# Reading a Helical Binder Against 2-Isopropylmalate Synthase

An arginine stands out at this site. Many of the residues around it are greasy, so its positive charge is something any binder has to deal with, either by pairing it or by leaving it alone. The target is 2-isopropylmalate synthase from a Campylobacter species, the enzyme that opens the leucine biosynthesis pathway; the chain shown may be only one domain of it. The binder is a small helical protein of 74 residues.

Target sequence: MYKSSLERLKEISQKISAIFEICGDDIDASLSDEMIIQPAIMMHFISIYELFRGIQEQNDIEALSLFSKEETQTLYRIRNIALYEYEKIDFSMIKIAIESHLPKIRQNILMLN

Starting binder sequence: SEVYDDPKDAAEALLSLSLGAHNEGDMELALYIFGLIQAVMAKNAKERLSEYGFSSLSEAVEKARELLEELVSQ

Here is the predicted structure of the unmutated complex.
């Protein structure tokens, strides 16, 4: 079955919601759980970026417009750190993404409905 | 004949497999394979991989592929 940009956006929104549910009111506590919670959060971030890359590969300008340059650059950095430099991860960048970038992205996606 | 000499190549293959498990709804397998990515990219990768029972990057990738294939074939 062919996956559309709209389907990818819905999945991105679902993964953002999963991160929010996992973190609740204490992002620092969640990121301190190195065995289960932190890896789950990082996996969701990686999934979000790979879904965004799928939209980018389809060159869907309307869908791409829901993401700012700063947001996409941050998601790309998080993906690369998670894959290649996990031992050097900077949780201040992850926290900023959760607190600032993800809420804006999710709101933009939800407004399409 | 997928031989992995570069840890980044192994990590990319494992990422594809981890996302595959996630898309099939098996979060436990997805997180297991994600842990293998951390192991192959670690400075002490040989020691980390041996703790999983693997002697090489290629062995880790092949096992993850086998596990995903079993999941999908159910």
């Amino acid at each position: 079955m062919y996956k559309s940009s709209l389907e990818r956006l819905k999945e991105i929104s679902q993964k953002i919601s999963a991160i929010f549910e996992i973190c609740g009111d204490d992002i620092d506590a969640s990121l301190s759980d190195e065995m289960i919670i932190q890896p789950a959060i990082m996996m969701h971030f990686i999934s979000i970026y790979e879904l965004f890359r799928g939209i980018q590969e389809q060159n869907d300008i309307e869908a791409l417009s829901l993401f700012s340059k700063e947001e996409t650059q941050t998601l790309y950095r998080i993906r690369n750190i998670a894959l290649y430099e996990y031992e050097k991860i900077d949780f201040s960048m992850i926290k900023i993404a959760i607190e600032s970038h993800l809420p804006k992205i999710r709101q933009n996606i939800l407004m399409l409905n | 004949s997928e031989v992995y000499d570069d840890p980044k190549d192994a990590a990319e293959a494992l990422l594809s497999l981890s996302l595959g498990a996630h898309n099939e709804g098996d979060m436990e397998l997805a997180l297991y394979i994600f842990g293998l990515i951390q192991a192959v990219m670690a400075k002490n990768a040989k020691e980390r991989l041996s703790e999983y029972g693997f002697s090489s990057l290629s062995e880790a990738v092949e096992k993850a592929r086998e596990l995903l294939e079993e999941l999908v074939s159910q």

The arginine is the target's Arg79. In the starting design it forms a salt bridge with the binder's Glu12, on helix 1, which also hydrogen-bonds to the target's Tyr84. Further along helix 1, Leu15 packs against Ile46 and Leu83, and His22 hydrogen-bonds to Lys15. From helix 2, Phe34 presses into Pro39, Met42, Met43, Ile46 and Tyr86, while Gln38 lies against Tyr86.

Every structure and every verdict here comes from a model's prediction, and nothing has been measured at the bench. Whether any of these proteins really binds is unknown.

Each variant below is compared with the parent, meaning the best design so far. A variant predicted to be better becomes the next parent; otherwise the parent stays as it is.

## The Met43, Ser47 and Glu50 face, and the Tyr86 and Glu87 side

Leu19 sits on the binder's helix 1, where it packs against the target's Met43, Ser47 and Glu50. The first mutation, Leu19Ser, swaps this branched, greasy side chain for a small polar one. Does Leu19Ser give the binder better predicted affinity than the parent has?

Prediction: No, poorer affinity. The model doesn't settle on a clear placement for the variant, so there are no new contacts to read. The likely reason is that serine is too small and too polar to replace leucine's greasy surface against Met43.

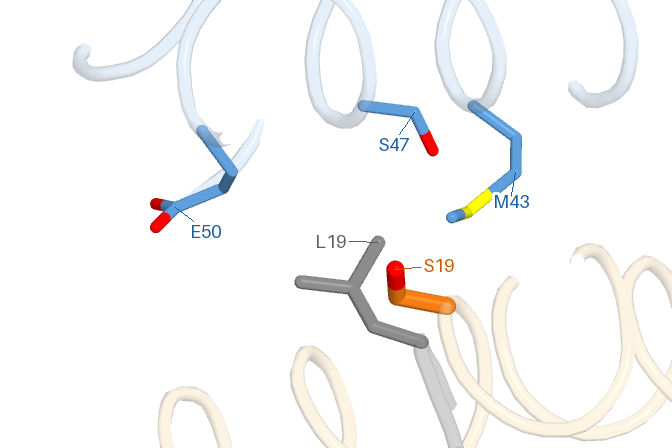
Leu19Ser in close-up, with the old side chain in gray, the new one in orange and the target's Met43, Ser47 and Glu50 in blue. Throughout, dashed lines are the polar contacts of just the one model drawn; a bond that most other predictions lack is treated as absent in the text.

Ala42 is in the loop that follows the binder's helix 2, and it makes only slight contact with the target's Glu87. The mutation Ala42Leu puts a much larger greasy side chain there. Is this variant predicted to be better, worse or a tie?

Prediction: Worse. Again the modelled complex is too uncertain to show what the new side chain touches. Leucine's extra bulk may not suit a spot that alanine fills so lightly.

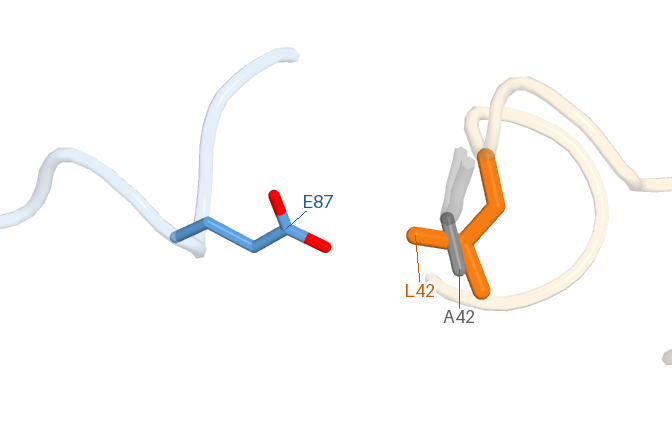
Ala42Leu in close-up, beside the target's Glu87.

Back at Leu19, still packed on Met43, Ser47 and Glu50, the mutation Leu19Ala stays nonpolar but trims most of the side chain away. Is it predicted to enhance affinity, reduce it or leave it alone?

Prediction: Affinity-reducing. No trustworthy placement emerges for this variant either. Alanine isn't polar, so the loss probably comes from size: it has too little side chain to cover what leucine covers.

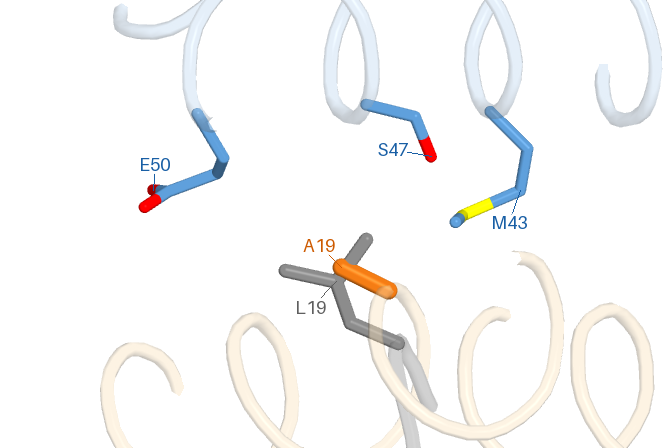
Leu19Ala in close-up, with the target's Met43, Ser47 and Glu50.

Gln38, on the binder's helix 2, packs against the target's Tyr86. The mutation Gln38Ser keeps a polar group but shortens the side chain and removes its amide. If we make it, do we lose predicted affinity?

Prediction: Yes, affinity falls. The model gives no dependable view of the serine at the interface. A plausible reading is that serine is too short to lie against Tyr86 as glutamine does.

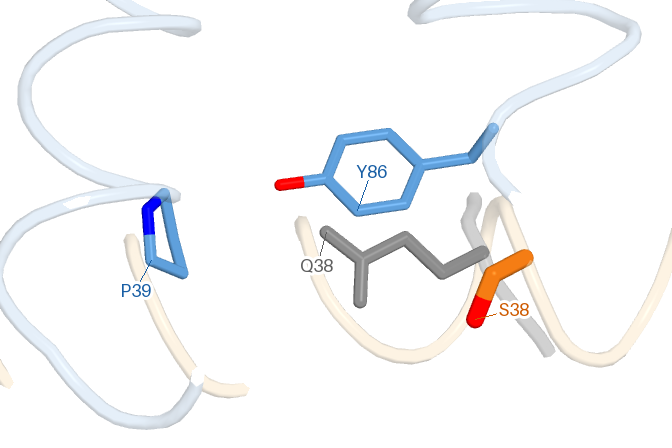
Gln38Ser in close-up, with the target's Pro39 and Tyr86.

Leu19Ile is a subtler test of the same helix 1 position. Isoleucine has the same number of atoms as leucine and is similarly greasy, but it branches closer to the backbone. The parent's leucine still touches Met43, Ser47 and Glu50. Does Leu19Ile strengthen the predicted binding?

Prediction: No, binding gets weaker. The variant's pose is unclear, so its contacts can't be compared directly. Since size and greasiness are nearly unchanged, the shape of the side chain is the likelier culprit.

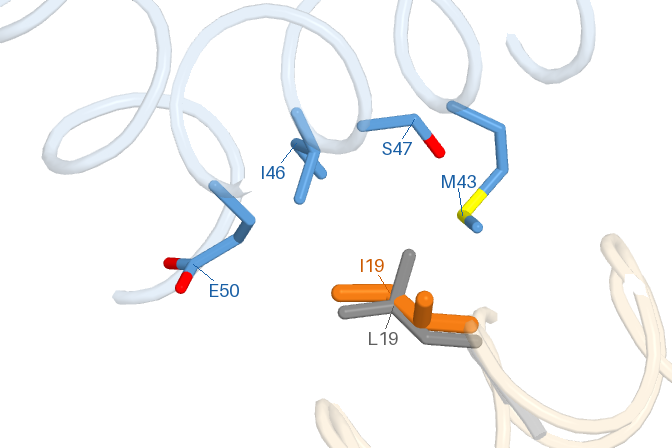
Leu19Ile in close-up, with the target's Met43, Ile46, Ser47 and Glu50.

## The far side of helix 1, and the Lys15 end

Leu17 is also on the binder's helix 1, but it has no steady contact with the target. The mutation Leu17Tyr replaces it with a larger aromatic residue that carries a hydroxyl group. Does the variant have better predicted affinity than the parent?

Prediction: Yes, better affinity. Tyr17 is carried forward into the new parent. It makes no steady contact with the target either, so the contacts don't explain the gain. An indirect effect through the binder itself is possible, but nothing here shows one.

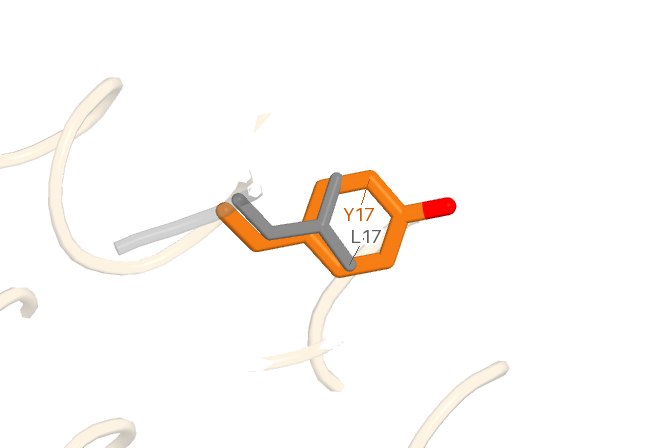
Leu17Tyr in close-up, with no target residue close enough to be drawn.

His22, nearer the end of helix 1, hydrogen-bonds to the target's Lys15 and packs against Lys15 and His44. The mutation His22Phe gives up the polar ring for a larger, greasy one. Better, worse or a tie, as the model sees it?

Prediction: Better, and by a large margin. Phe22 joins Tyr17 in the new parent. It loses the hydrogen bond but keeps its packing on Lys15 and His44, and adds Met43 and Ser47. Elsewhere on the binder, Ala11 and Glu12 now pack on Leu83, and Leu19 gains Ile46. The likely reason is that a greasy aromatic ring covers this patch, Met43 included, better than histidine does.

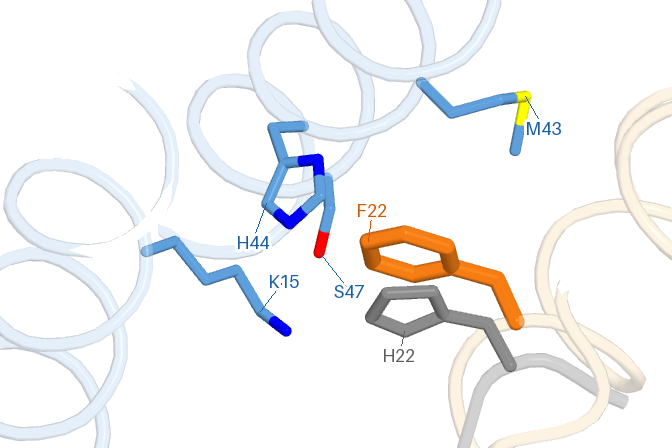
His22Phe in close-up, with the target's Lys15, Met43, His44 and Ser47.

## The helix 2 core, the Tyr86 side and Leu19 once more

Phe34 is the broadest contact on the binder's helix 2, packing on the target's Pro39, Met42, Met43, Ile46 and Tyr86. The mutation Phe34Leu keeps the position greasy but removes the aromatic ring. Is it predicted to enhance affinity, reduce it or leave it neutral?

Prediction: Affinity-reducing, strongly so. Leu34 makes only light contact with Pro39, Met43, Ile46, Ala82 and Leu83. Over on helix 1, Glu12 loses its salt bridge with Arg79 and its packing on Leu83, and Ala11 loses Leu83 too. Leucine is probably too small to fill the space the ring occupies.

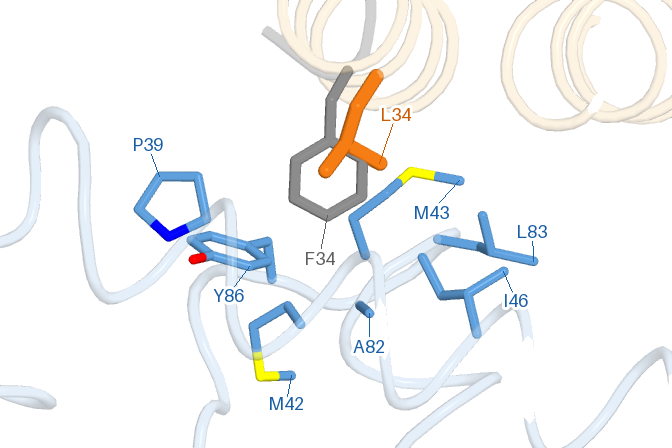
Phe34Leu in close-up, with the target's Pro39, Met42, Met43, Ile46, Ala82, Leu83 and Tyr86.

The loop residue Ala42 still brushes Glu87 in the parent. Ala42Val is a more modest enlargement than leucine was. If we make it, do we lose predicted affinity?

Prediction: Yes, affinity falls, and by a lot. Yet Val42 brushes Glu87 just as alanine did, so the contacts don't account for the drop. Added bulk at this position remains a possible cause, though an unproven one.

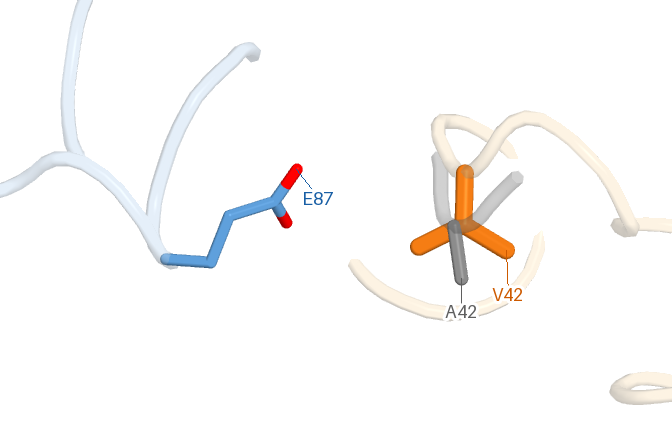
Ala42Val in close-up, beside the target's Glu87.

In the current parent, Leu19 packs on Met43, Ile46, Ser47 and Glu50. The mutation Leu19Asp puts a negative charge at that spot on helix 1. Does it strengthen the predicted binding?

Prediction: No, binding gets much weaker. The model can't place the variant with confidence. Aspartate would bring a charge to a greasy contact, and close to the target's own negative Glu50, so a poor match is easy to imagine.

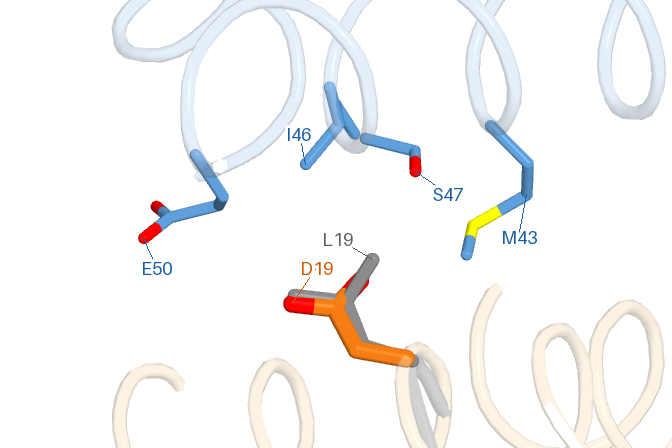
Leu19Asp in close-up, laid onto the earlier design's pose, with the target's Met43, Ile46, Ser47 and Glu50.

Gln38 packs on Tyr86 in the parent, and Gln38Ile trades its polar amide for a greasy, branched side chain. Does this variant have better predicted affinity than the parent?

Prediction: No, far poorer affinity. Ile38 still packs on Tyr86, so merely touching that ring isn't enough. Nearby, the binder's Phe34 loses its contact with Met42. The likely cost is the polar amide, which isoleucine lacks.

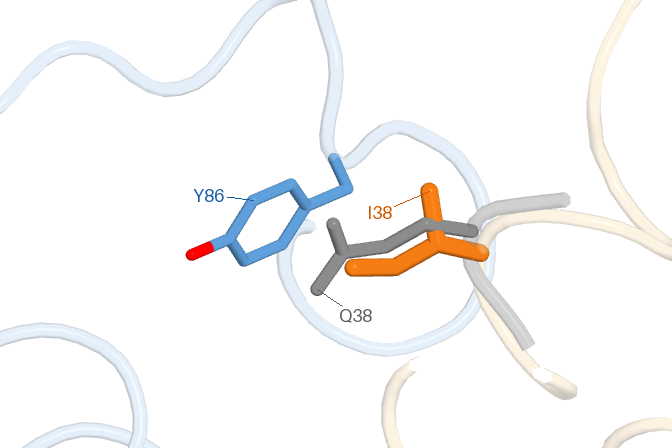
Gln38Ile in close-up, with the target's Tyr86.

## Away from the contact surface, and back to helix 1

Phe54 lies in a loop of the binder and has no steady contact with the target. The mutation Phe54Val replaces its aromatic ring with a much smaller greasy side chain. Would you tag this variant as better, worse or a tie?

Prediction: Better. Val54 joins Tyr17 and Phe22 in the parent. Like the phenylalanine before it, it has no steady contact with the target, so the interface offers no explanation for the gain.

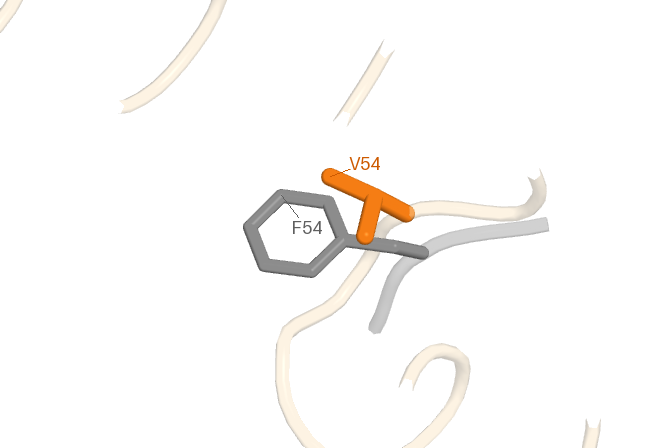
Phe54Val in close-up, with no target residue close enough to be drawn.

Leu19Met keeps the helix 1 position greasy but swaps a compact, branched side chain for a long, unbranched one. The parent's leucine packs on Met43, Ile46, Ser47 and Glu50. Is the mutation predicted to be affinity-enhancing, affinity-reducing or neutral?

Prediction: Affinity-reducing, by a wide margin. Met19 keeps Ile46 and Ser47 but loses Met43 and Glu50. The binder's Ala30 picks up Met43, while Phe34 loses Met42. Methionine's different shape probably leaves it a poorer fit than leucine.

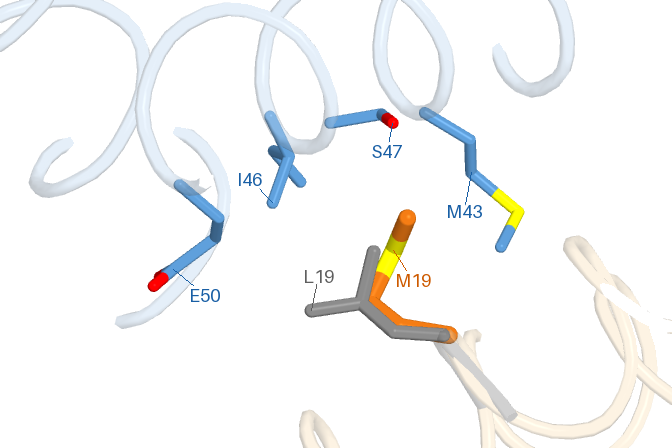
Leu19Met in close-up, with the target's Met43, Ile46, Ser47 and Glu50.

Lys8, near the start of the binder's helix 1, packs on the target's Tyr84. Lys8Arg keeps the positive charge and changes the group that carries it. If we make this mutation, do we lose predicted affinity?

Prediction: No, affinity is kept. Arg8 packs on Tyr84 just as lysine does, and the parent stays as it is. The two side chains are both long and positively charged, which may be why they appear interchangeable here.

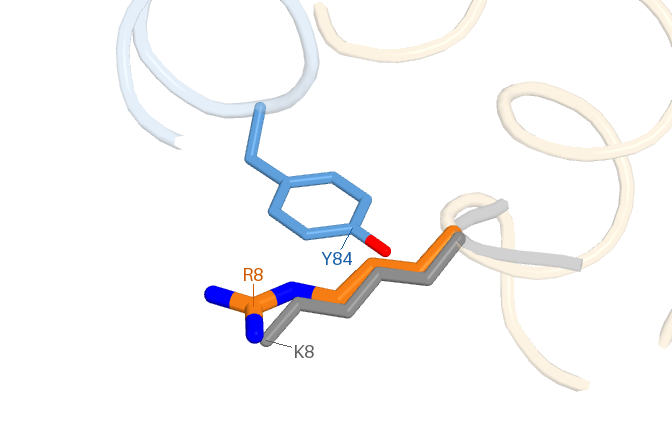
Lys8Arg in close-up, with the target's Tyr84.

Leu19Phe tries an aromatic ring where leucine packs on Met43, Ile46, Ser47 and Glu50. Does it strengthen the predicted binding?

Prediction: No, binding gets far weaker. The model offers no reliable placement for the new ring. Phenylalanine is greasy enough, so its larger size is the probable problem.

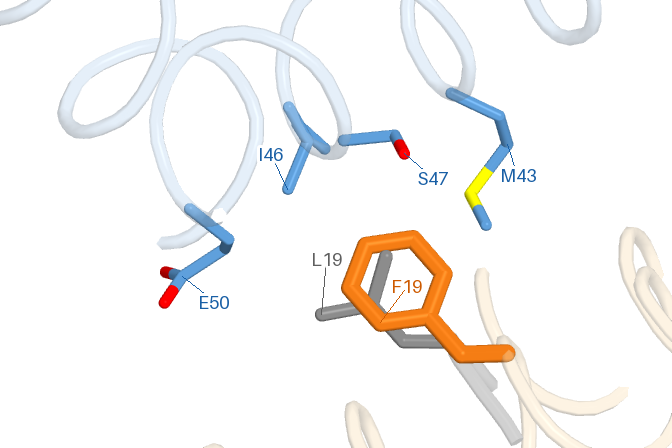
Leu19Phe in close-up, with the target's Met43, Ile46, Ser47 and Glu50.

Ser50 is on the binder's helix 3 and has no steady contact with the target. Ser50Ala removes its hydroxyl group. Does this variant have better predicted affinity than the parent?

Prediction: No, about equal affinity, so the parent keeps its serine. Ala50 has no steady target contact either. With such a small change away from the target, a neutral result is unsurprising.

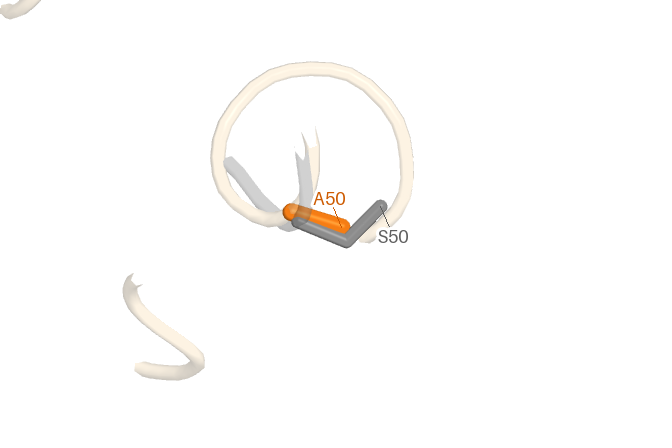
Ser50Ala in close-up, with no target residue close enough to be drawn.

## The Arg79 and Tyr84 corner

Glu12 makes the salt bridge with Arg79, hydrogen-bonds to Tyr84, and packs on both Leu83 and Tyr84. The mutation Glu12Val replaces the charged side chain with a short greasy one. Is the variant predicted to be better, worse or a tie?

Prediction: Worse, and by a large margin. The variant's pose is too uncertain to yield contacts. Valine has no charge, so it can't pair with Arg79, and that is the most likely reason for the fall.

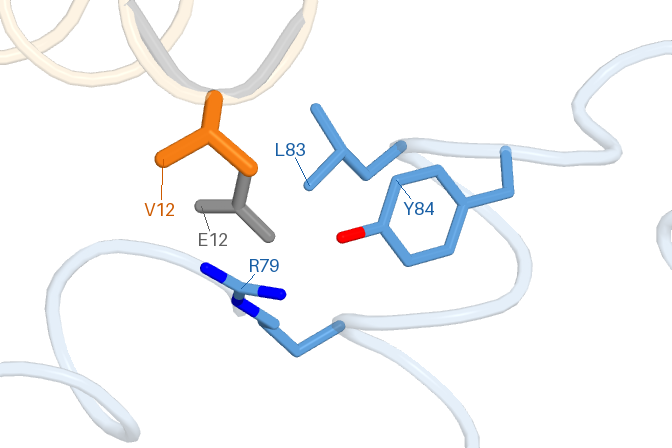
Glu12Val in close-up, laid onto the earlier design's pose, with the target's Arg79, Leu83 and Tyr84.

Glu12Leu asks about the same corner with a longer greasy side chain, which might in principle pack more fully on Leu83 and Tyr84. The glutamate it replaces has the same contacts as before. Is this mutation predicted to enhance affinity, reduce it or leave it neutral?

Prediction: Affinity-reducing, again strongly. This variant has no dependable pose either. Extra greasy length doesn't rescue the position, which fits the idea that the negative charge opposite Arg79 is what matters.

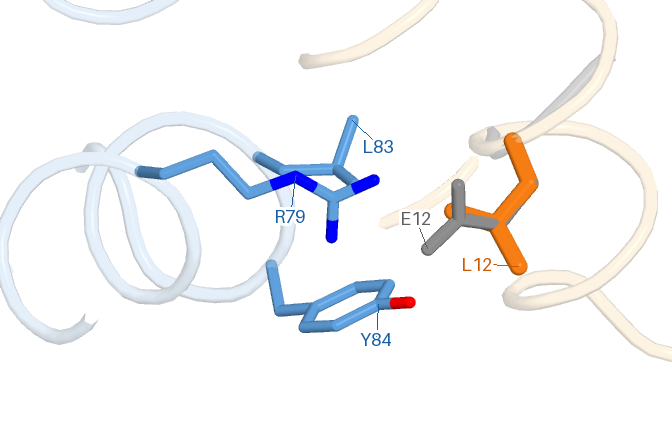
Glu12Leu in close-up, laid onto the earlier design's pose, with the target's Arg79, Leu83 and Tyr84.

## The best design and what this target wants

The best design overall is the starting binder with three mutations, Leu17Tyr, His22Phe and Phe54Val. It is predicted to be far better than the start.

Final binder sequence: SEVYDDPKDAAEALLSYSLGAFNEGDMELALYIFGLIQAVMAKNAKERLSEYGVSSLSEAVEKARELLEELVSQ

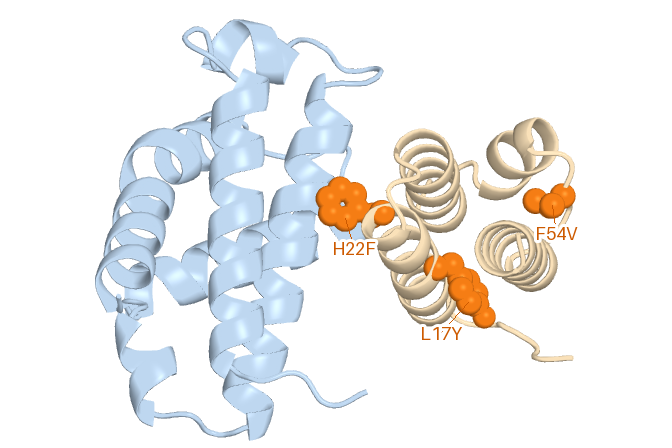
The whole final complex, with the target in pale blue, the binder in pale orange and the side chains that differ from the start as orange spheres.

The predictions favor a binder that treats this site as a greasy surface with one charge to satisfy. On helix 1, position 12 should carry a negative charge for the target's Arg79; the greasy replacements valine and leucine both do badly. Position 19 wants leucine itself. Smaller, polar, charged, aromatic and differently shaped greasy side chains are all predicted to be worse against Met43, Ile46, Ser47 and Glu50. Position 22 favors phenylalanine over histidine, even at the cost of a hydrogen bond to Lys15. Position 8 accepts either lysine or arginine beside Tyr84.

On helix 2, position 34 needs a large aromatic ring among Pro39, Met42, Met43, Ile46 and Tyr86, since leucine falls well short. Position 38 favors glutamine against Tyr86: serine is shorter, isoleucine lacks the amide, and both lose. In the loop that follows, position 42 is best left as alanine, though the contacts don't show why.

Some lessons are less certain. Tyr17 and Val54 are each predicted to help without steadily touching the target, so they are results to note rather than rules to copy. The final model also shows a salt bridge between the binder's Arg48 and the target's Glu87, and packing of Met27 on Ala40, but no mutation tests either one.